Target, a nuclear transport factor 2 family protein from Pseudomonadota: MRGAAMTRSSGTVARSLAAELWRLFDAGRFRDALPLLSEDFEAHWPNTRERIRSREDFIALNENYPGAWRCTVRRIEEYTEGVVTVTEIGDGKTGFFAVSFFTVRAGRIAAAEEYFGENGPPPFDRSAWAERY

Starting binder, a 76-residue minibinder: KKKDESEDDEIYEFLKEIVKELIEILEKIIKKSDDSEDYEQIIELKEKFENGEYKTVEEAKEMIEVLIIIIKFLIQ

Folding the sequences together gives this model.
């Protein structure tokens, strides 16, 4: 059931590419990730309505992001066009989650659509229904 | 320059043979797993390679890097 669904997807090849991309980003080795992205790669960021039109711009943007960040992949899940990753990104004081939909074609990451959510306290006291963890 | 181009052709042909060998290794690994999605990825990659979409030394090097990453992940 669970194992069969995982083995039927493009997940193993696609999983390897996404895992390596985040490993390199975690190590600060952004330019080493360039070959993982296709030559026609584009990324979309719906939270800010931004489009990144090349793999070079995507790598440069991440390399020039202010701060020293560690990337911890919490989940990698296969879907029809590739993989979705949930990665916690933090500098020891603050952080956020990235939910990244990677499209994988011909053994390369061809697209990324990413959603970001900042870590932080609840916006109001709702402890009657939810507990912190 | 004409000599440099002949040297690049030799390097390219060498790298192209490496790409071919790595694709064959990957095909064997994927066929054993019987993963249809991974197989589709490899077939698409192989077709792009055979259709000459990797025409420069730099493109061949990138393909080798990617193939090694995938193979290492699969054999862990």
């Amino acid at each position: 059931m669970r194992g069969a669904a995982m083995t039927r997807s493009s997940g193993t090849v696609a999983r390897s590419l996404a895992a390596e991309l985040w490993r390199l980003f975690d190590a600060g080795r952004f330019r080493d990730a360039l070959p993982l992205l296709s030559e026609d790669f584009e990324a979309h960021w719906p939270n800010t309505r931004e489009r990144i039109r090349s793999r070079e711009d995507f790598i440069a943007l991440n390399e020039n992001y202010p701060g020293a960040w560690r990337c911890t992949v919490r989940r990698i899940e296969e879907y029809t066009e590739g993989v979705v990753t949930v990665t916690e990104i933090g500098d020891g004081k603050t952080g956020f989650f990235a939910v990244s939909f990677f499209t994988v074609r011909a053994g390369r990451i061809a697209a990324a659509e990413e959603y970001f959510g900042e870590n932080g306290p609840p916006p109001f006291d709702r402890s009657a229904w939810a507990e912190r963890y | 320059k004409k000599k440099d181009e002949s040297e690049d052709d030799e390097i390219y042909e060498f790298l192209k043979e490496i790409v071919k060998e790595l694709i064959e290794i990957l095909e064997k690994i994927i066929k054993k797993s019987d993963d249809s999605e991974d197989y589709e990825q490899i077939i698409e990659l192989k077709e792009k390679f055979e259709n000459g979409e990797y025409k420069t030394v730099e493109e061949a090097k990138e393909m080798i890097e990617v193939l090694i990453i995938i193979i290492k992940f699969l054999i862990q």

The site includes the target's helical stretch from Val13 to Arg23, a patch around Pro35 and Leu36 near the charged Glu39, Arg55 and Arg108, and the turn at Ala106 and Gly107. The binder meets it with helices 2 and 3. All structures and binding outcomes here are computed from modeled complexes, not measured.

Round 1 tries E37L/F73L, and predicted binding drops. In the incumbent (the best design so far), binder Glu37 on helix 2 only grazes target Ser10 and Thr80, while Phe73 on helix 3 rests against Arg15 and Ser16. The variant has no reliable pose, so the contacts can't say which leucine is responsible.

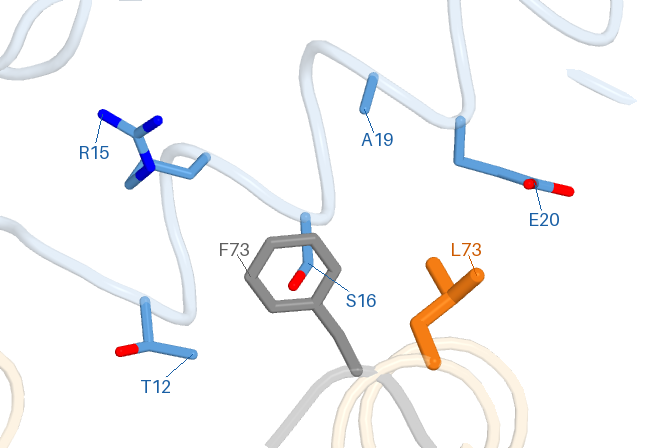
F73L near target Arg15 and Ser16, with the old side chain gray, the new one orange and target residues blue. The close-ups each come from a single predicted structure, whose polar contacts are dashed; the text counts only contacts that most of the models share.

Round 2, Q41Y/I69R: predicted affinity is greatly diminished, with no dependable pose. Binder Gln41 on helix 2 was hydrogen bonding to the backbone of target Val104, Ala106 and Gly107, and Ile69 on helix 3 lay against Glu20 and Leu36. A bulky ring probably can't replace that amide, and arginine may suit the leucine poorly.

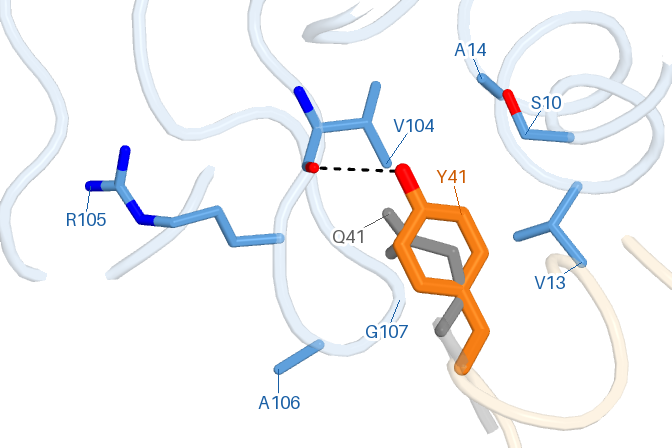
Q41Y beside target Val13 and Val104 through Gly107.

Round 3 is D38Y/L74S, and the variant is predicted to bind far more weakly. Binder Asp38 on helix 2 normally hydrogen bonds to the backbone of target Thr12 and Val13, while Leu74 on helix 3 covers Thr12. The new pose is uncertain, but the edits plausibly remove both polar and nonpolar support from one spot.

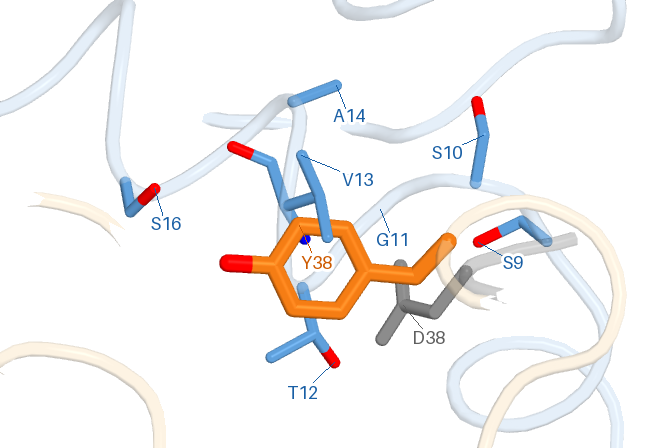
D38Y, overlaid on the earlier design's pose, near target Thr12 and Val13.

With E37N/V66T in round 4, the incumbent remains the better predicted binder. Binder Asn37 makes no lasting contact. On helix 3, Val66 trades its packing against target Pro35 and Arg108 for a threonine hydrogen bond to the Pro35 backbone. Since the two side chains are similar in shape, this suggests nonpolar contact is worth more here.

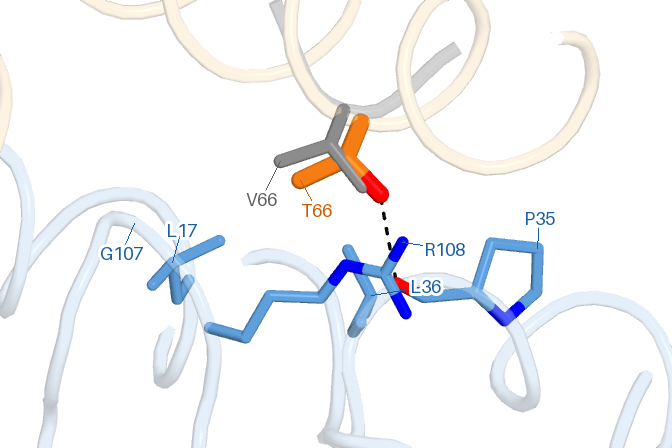
V66T among target Pro35, Leu36 and Arg108.

In round 5's I42V/E62K variant, modeled recognition is far poorer. Binder Ile42 on helix 2 only brushed target Val13, but Glu62 on helix 3 touched Pro35 and formed salt bridges with Arg55 and Arg108. No trustworthy pose emerges, though a lysine facing those arginines would be expected to repel them.

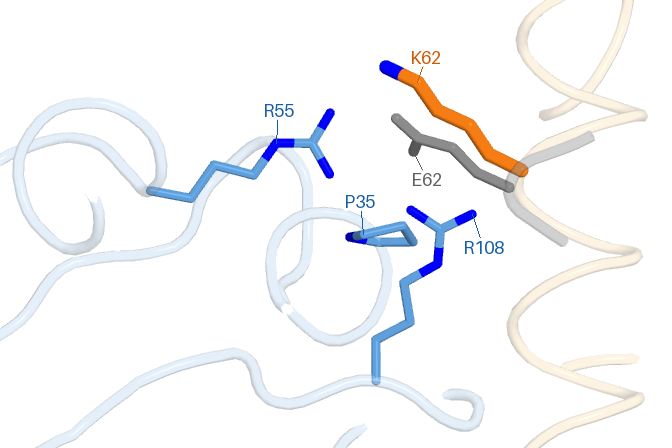
E62K with target Pro35, Arg55 and Arg108.

Round 6 assesses E62D/M63F, and its predicted binding is weaker, again without a clear pose. Aspartate keeps the charge of binder Glu62 but may be too short to reach the target arginines. Neighboring Met63 had only slight contact with Arg108, and its rigid replacement could also be responsible.

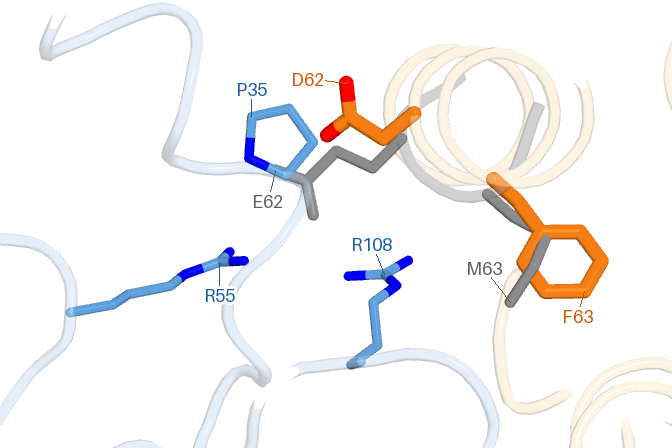
E62D and M63F near target Pro35, Arg55 and Arg108.

Round 7 tries E62A/I69R, and binding falls, per the model. Alanine cannot make binder Glu62's salt bridges, and arginine puts a charge where Ile69 met target Leu36. Pairing with target Glu20 is conceivable, but no convincing pose supports it.

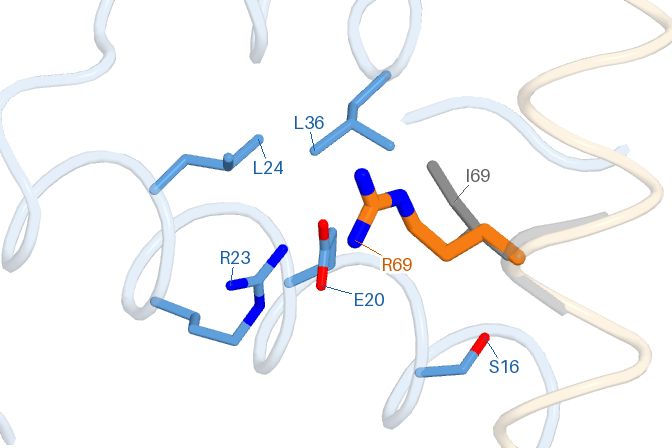
I69R, overlaid on the earlier design's pose, near target Glu20, Arg23 and Leu36.

Round 8, E24P/E62D: predicted affinity is sharply reduced, and the pose is unresolved. Binder Glu24 has no steady hold on the target, but it sits in helix 1, where proline could disrupt the fold. That may compound the shorter reach of Asp62 toward Arg55 and Arg108.

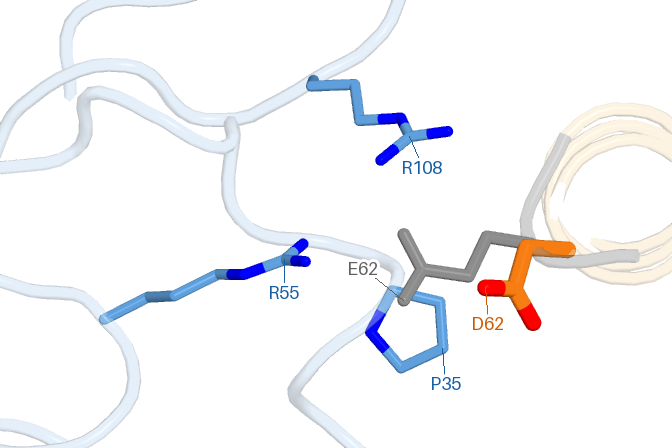
E62D with target Pro35, Arg55 and Arg108.

Round 9 brings L45F/V66D, which is predicted to bind much more weakly. Binder Leu45 on helix 2 was packed against target Ala106, and Val66 against Pro35 and Arg108. With no reliable pose, I can only infer that the ring crowds the turn or that burying a carboxylate against proline is costly.

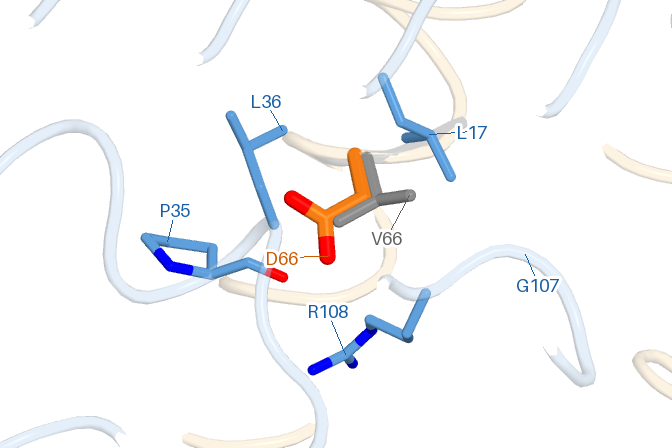
V66D, overlaid on the earlier design's pose, near target Pro35, Leu36 and Arg108.

If round 10's E59L/F73L goes ahead, the model expects the incumbent to bind better. Leucine removes the like-charge pairing of binder Glu59, on helix 3, with target Glu39, but offers that acid no polar partner. Phe73's ring also leaves Arg15 and Ser16. The pose is too uncertain to separate these effects.

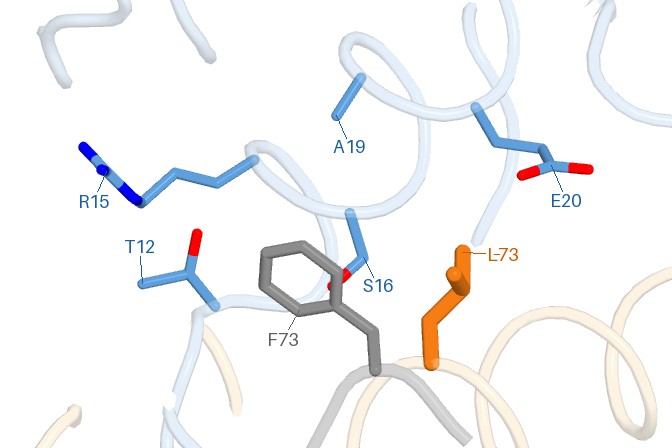
F73L near target Arg15, Ser16 and Ala19.

In round 11's D35N/I69V variant, predicted recognition improves, and both edits carry forward. Binder residue 35, in a loop, still only skims target Thr12 and loses a faint contact with Ser9. Val69 keeps isoleucine's packing against Glu20 and Leu36, while binder Glu44 comes off Arg105. The smaller side chain evidently suffices, but these contacts don't explain the gain.

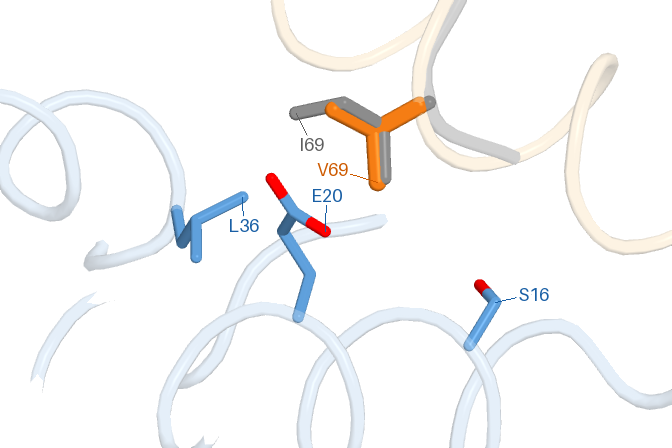
I69V with target Ser16, Glu20 and Leu36.

Round 12 assesses E59Q/E65I, whose modeled binding is stronger, making it the new incumbent. Binder Gln59 hydrogen bonds to target Glu39, replacing a repulsion with an attraction. Further along helix 3, Ile65 packs onto Pro35, which glutamate hardly reached, and Val66 picks up Leu36. Both edits make chemical sense, though neither is tested alone.

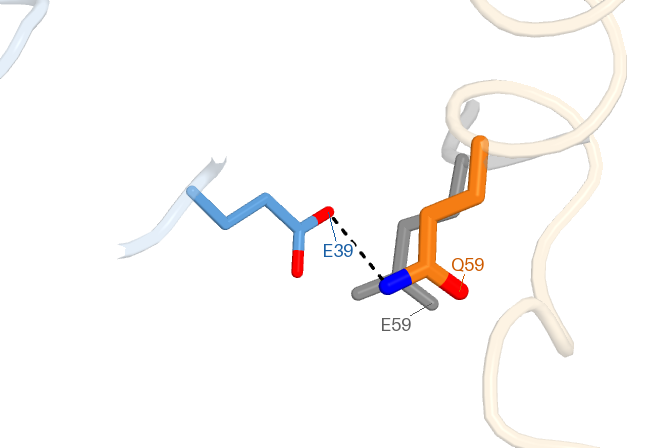
E59Q beside target Glu39.

Round 13 tries Y54L/F73A, and predicted binding holds about steady, so the incumbent stays. Binder loop residue 54 loses a marginal contact with target Arg108. Ala73 only grazes Thr12 and Ser16, and binder Ile70 slips off Leu17, but Asn35 gains a hydrogen bond to the Ser9 backbone. The phenyl ring seems dispensable here, perhaps because that bond compensates.

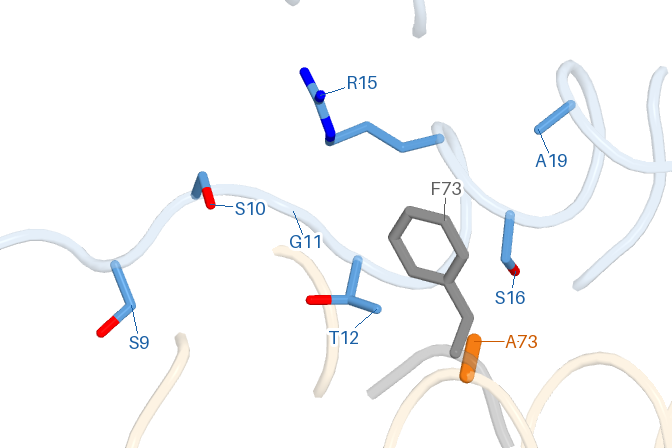
F73A near target Thr12, Arg15 and Ser16.

Round 14, I65L/F73S: predicted affinity is diminished. Binder Ser73 gives up target Arg15 but touches and hydrogen bonds to Ser16, while Leu65 nearly loses Pro35. Given that alanine was tolerated at 73, I suspect the poorer fit of leucine against the proline, although serine could contribute.

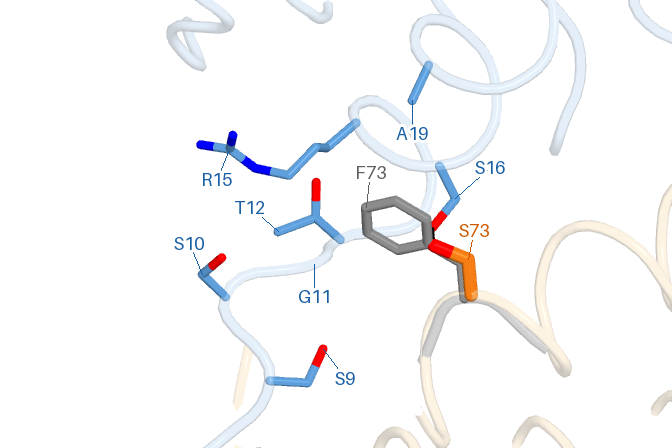
F73S near target Thr12, Arg15 and Ser16.

Round 15 is Y54F/V69G, and the variant is predicted to bind far less tightly. Binder Phe54 skims target Arg108 just as tyrosine did, but Gly69 abandons Glu20 and Leu36. Binder Ile65 also loses Pro35, and Val66 loses Arg108, which Met63 now touches. Glycine probably leaves a gap and loosens helix 3.

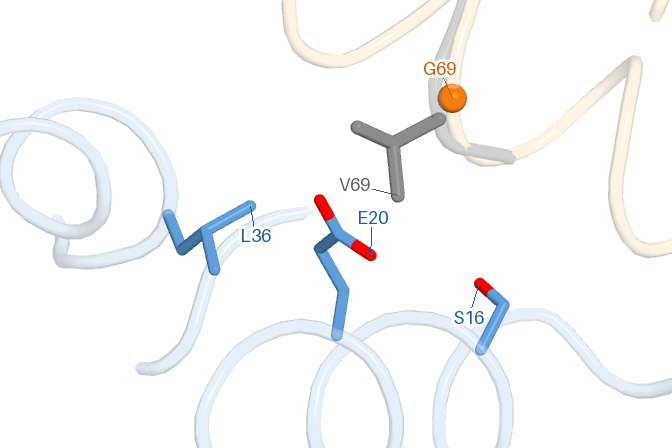
V69G with target Ser16, Glu20 and Leu36.

With E62Q/V69K in round 16, the incumbent is the better predicted binder by a wide margin. Binder Gln62 keeps target Pro35 and escapes repulsion from Glu39, but the salt bridges give way to a hydrogen bond with Arg55. Lys69 forms a salt bridge with Glu20, yet leaves Leu36 and approaches the positive Arg23. Val66 also loses Arg108. The new ion pair apparently cannot cover these losses.

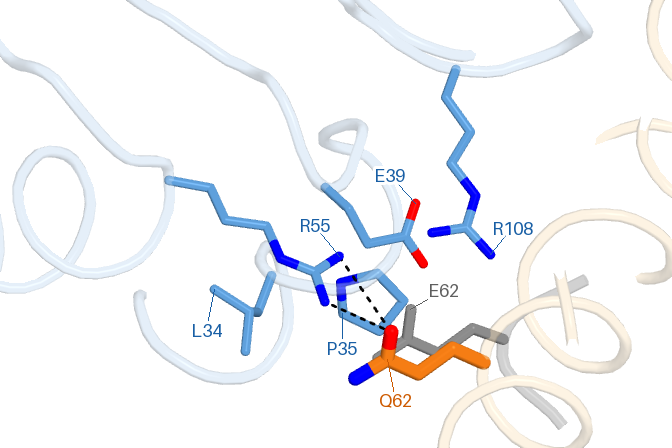
E62Q among target Pro35, Glu39, Arg55 and Arg108.

In round 17's Q41N/F73Y variant, modeled recognition improves, and both edits are kept. Binder Asn41 retains the backbone hydrogen bonds to target Ala106 and Gly107, letting go of Val104 and Arg105 to pack against Val13. Tyr73 leaves Arg15, lies along Ser16, Ala19 and Glu20, and hydrogen bonds to Glu20, which phenylalanine cannot do. Binder Lys72 ends up near Arg23, a like charge. The hydroxyl is an appealing explanation, but the credit belongs to the pair.

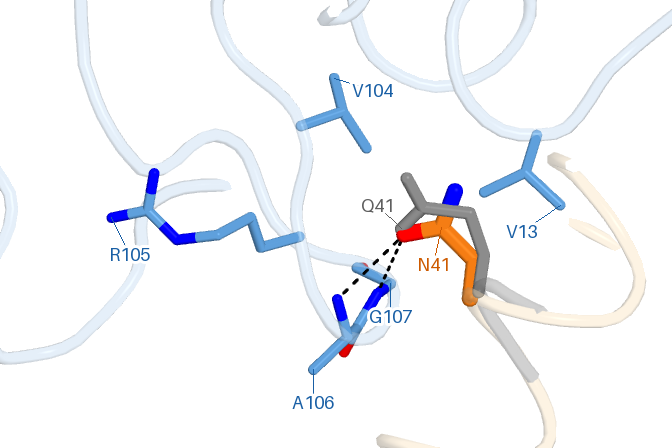
Q41N with target Val13 and Val104 through Gly107.

The best design overall therefore carries D35N/Q41N/E59Q/E65I/I69V/F73Y. It is predicted to bind far better than the start, with a confidently modeled interface.

Final binder: KKKDESEDDEIYEFLKEIVKELIEILEKIIKKSDNSEDYENIIELKEKFENGEYKTVEQAKEMIIVLIVIIKYLIQ

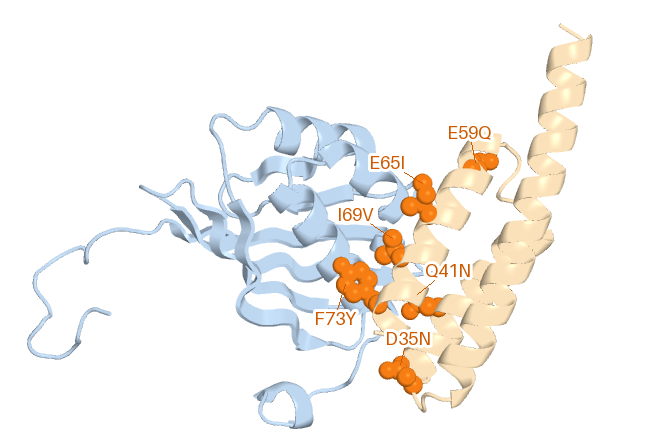
The final complex, target pale blue and binder pale orange, with side chains that differ from the start as orange spheres.

So what does this target want? With the caveat that every edit came paired, the predictions favor side chains on binder helix 2 that hydrogen bond to exposed target backbone: Asp38 at Val13, and an amide at 41 alongside Glu44 at the Ala106 turn. Leu45 and Lys48 pack against that same alanine.

On helix 3, they favor a nonpolar strip of Ile65, Val66, Val69 and Ile70 over target Pro35, Leu36, Val13 and Leu17, with Leu74 at Gly11 and Thr12. Around it go matched polar partners: neutral Gln59 for target Glu39, Glu62 for Arg55 and Arg108, and Tyr73 and Lys72 for Glu20, although position 73 also tolerates alanine.

The predictions argue against replacing binder Glu62, even with aspartate or glutamine, and against polar residues at 66 or glycine or a positive charge at 69. Variants with bulky rings at 38, 41 or 45, or proline in helix 1, also fare poorly. A new hydrogen bond or salt bridge seems a bad trade when it costs packing on target Pro35 or Leu36.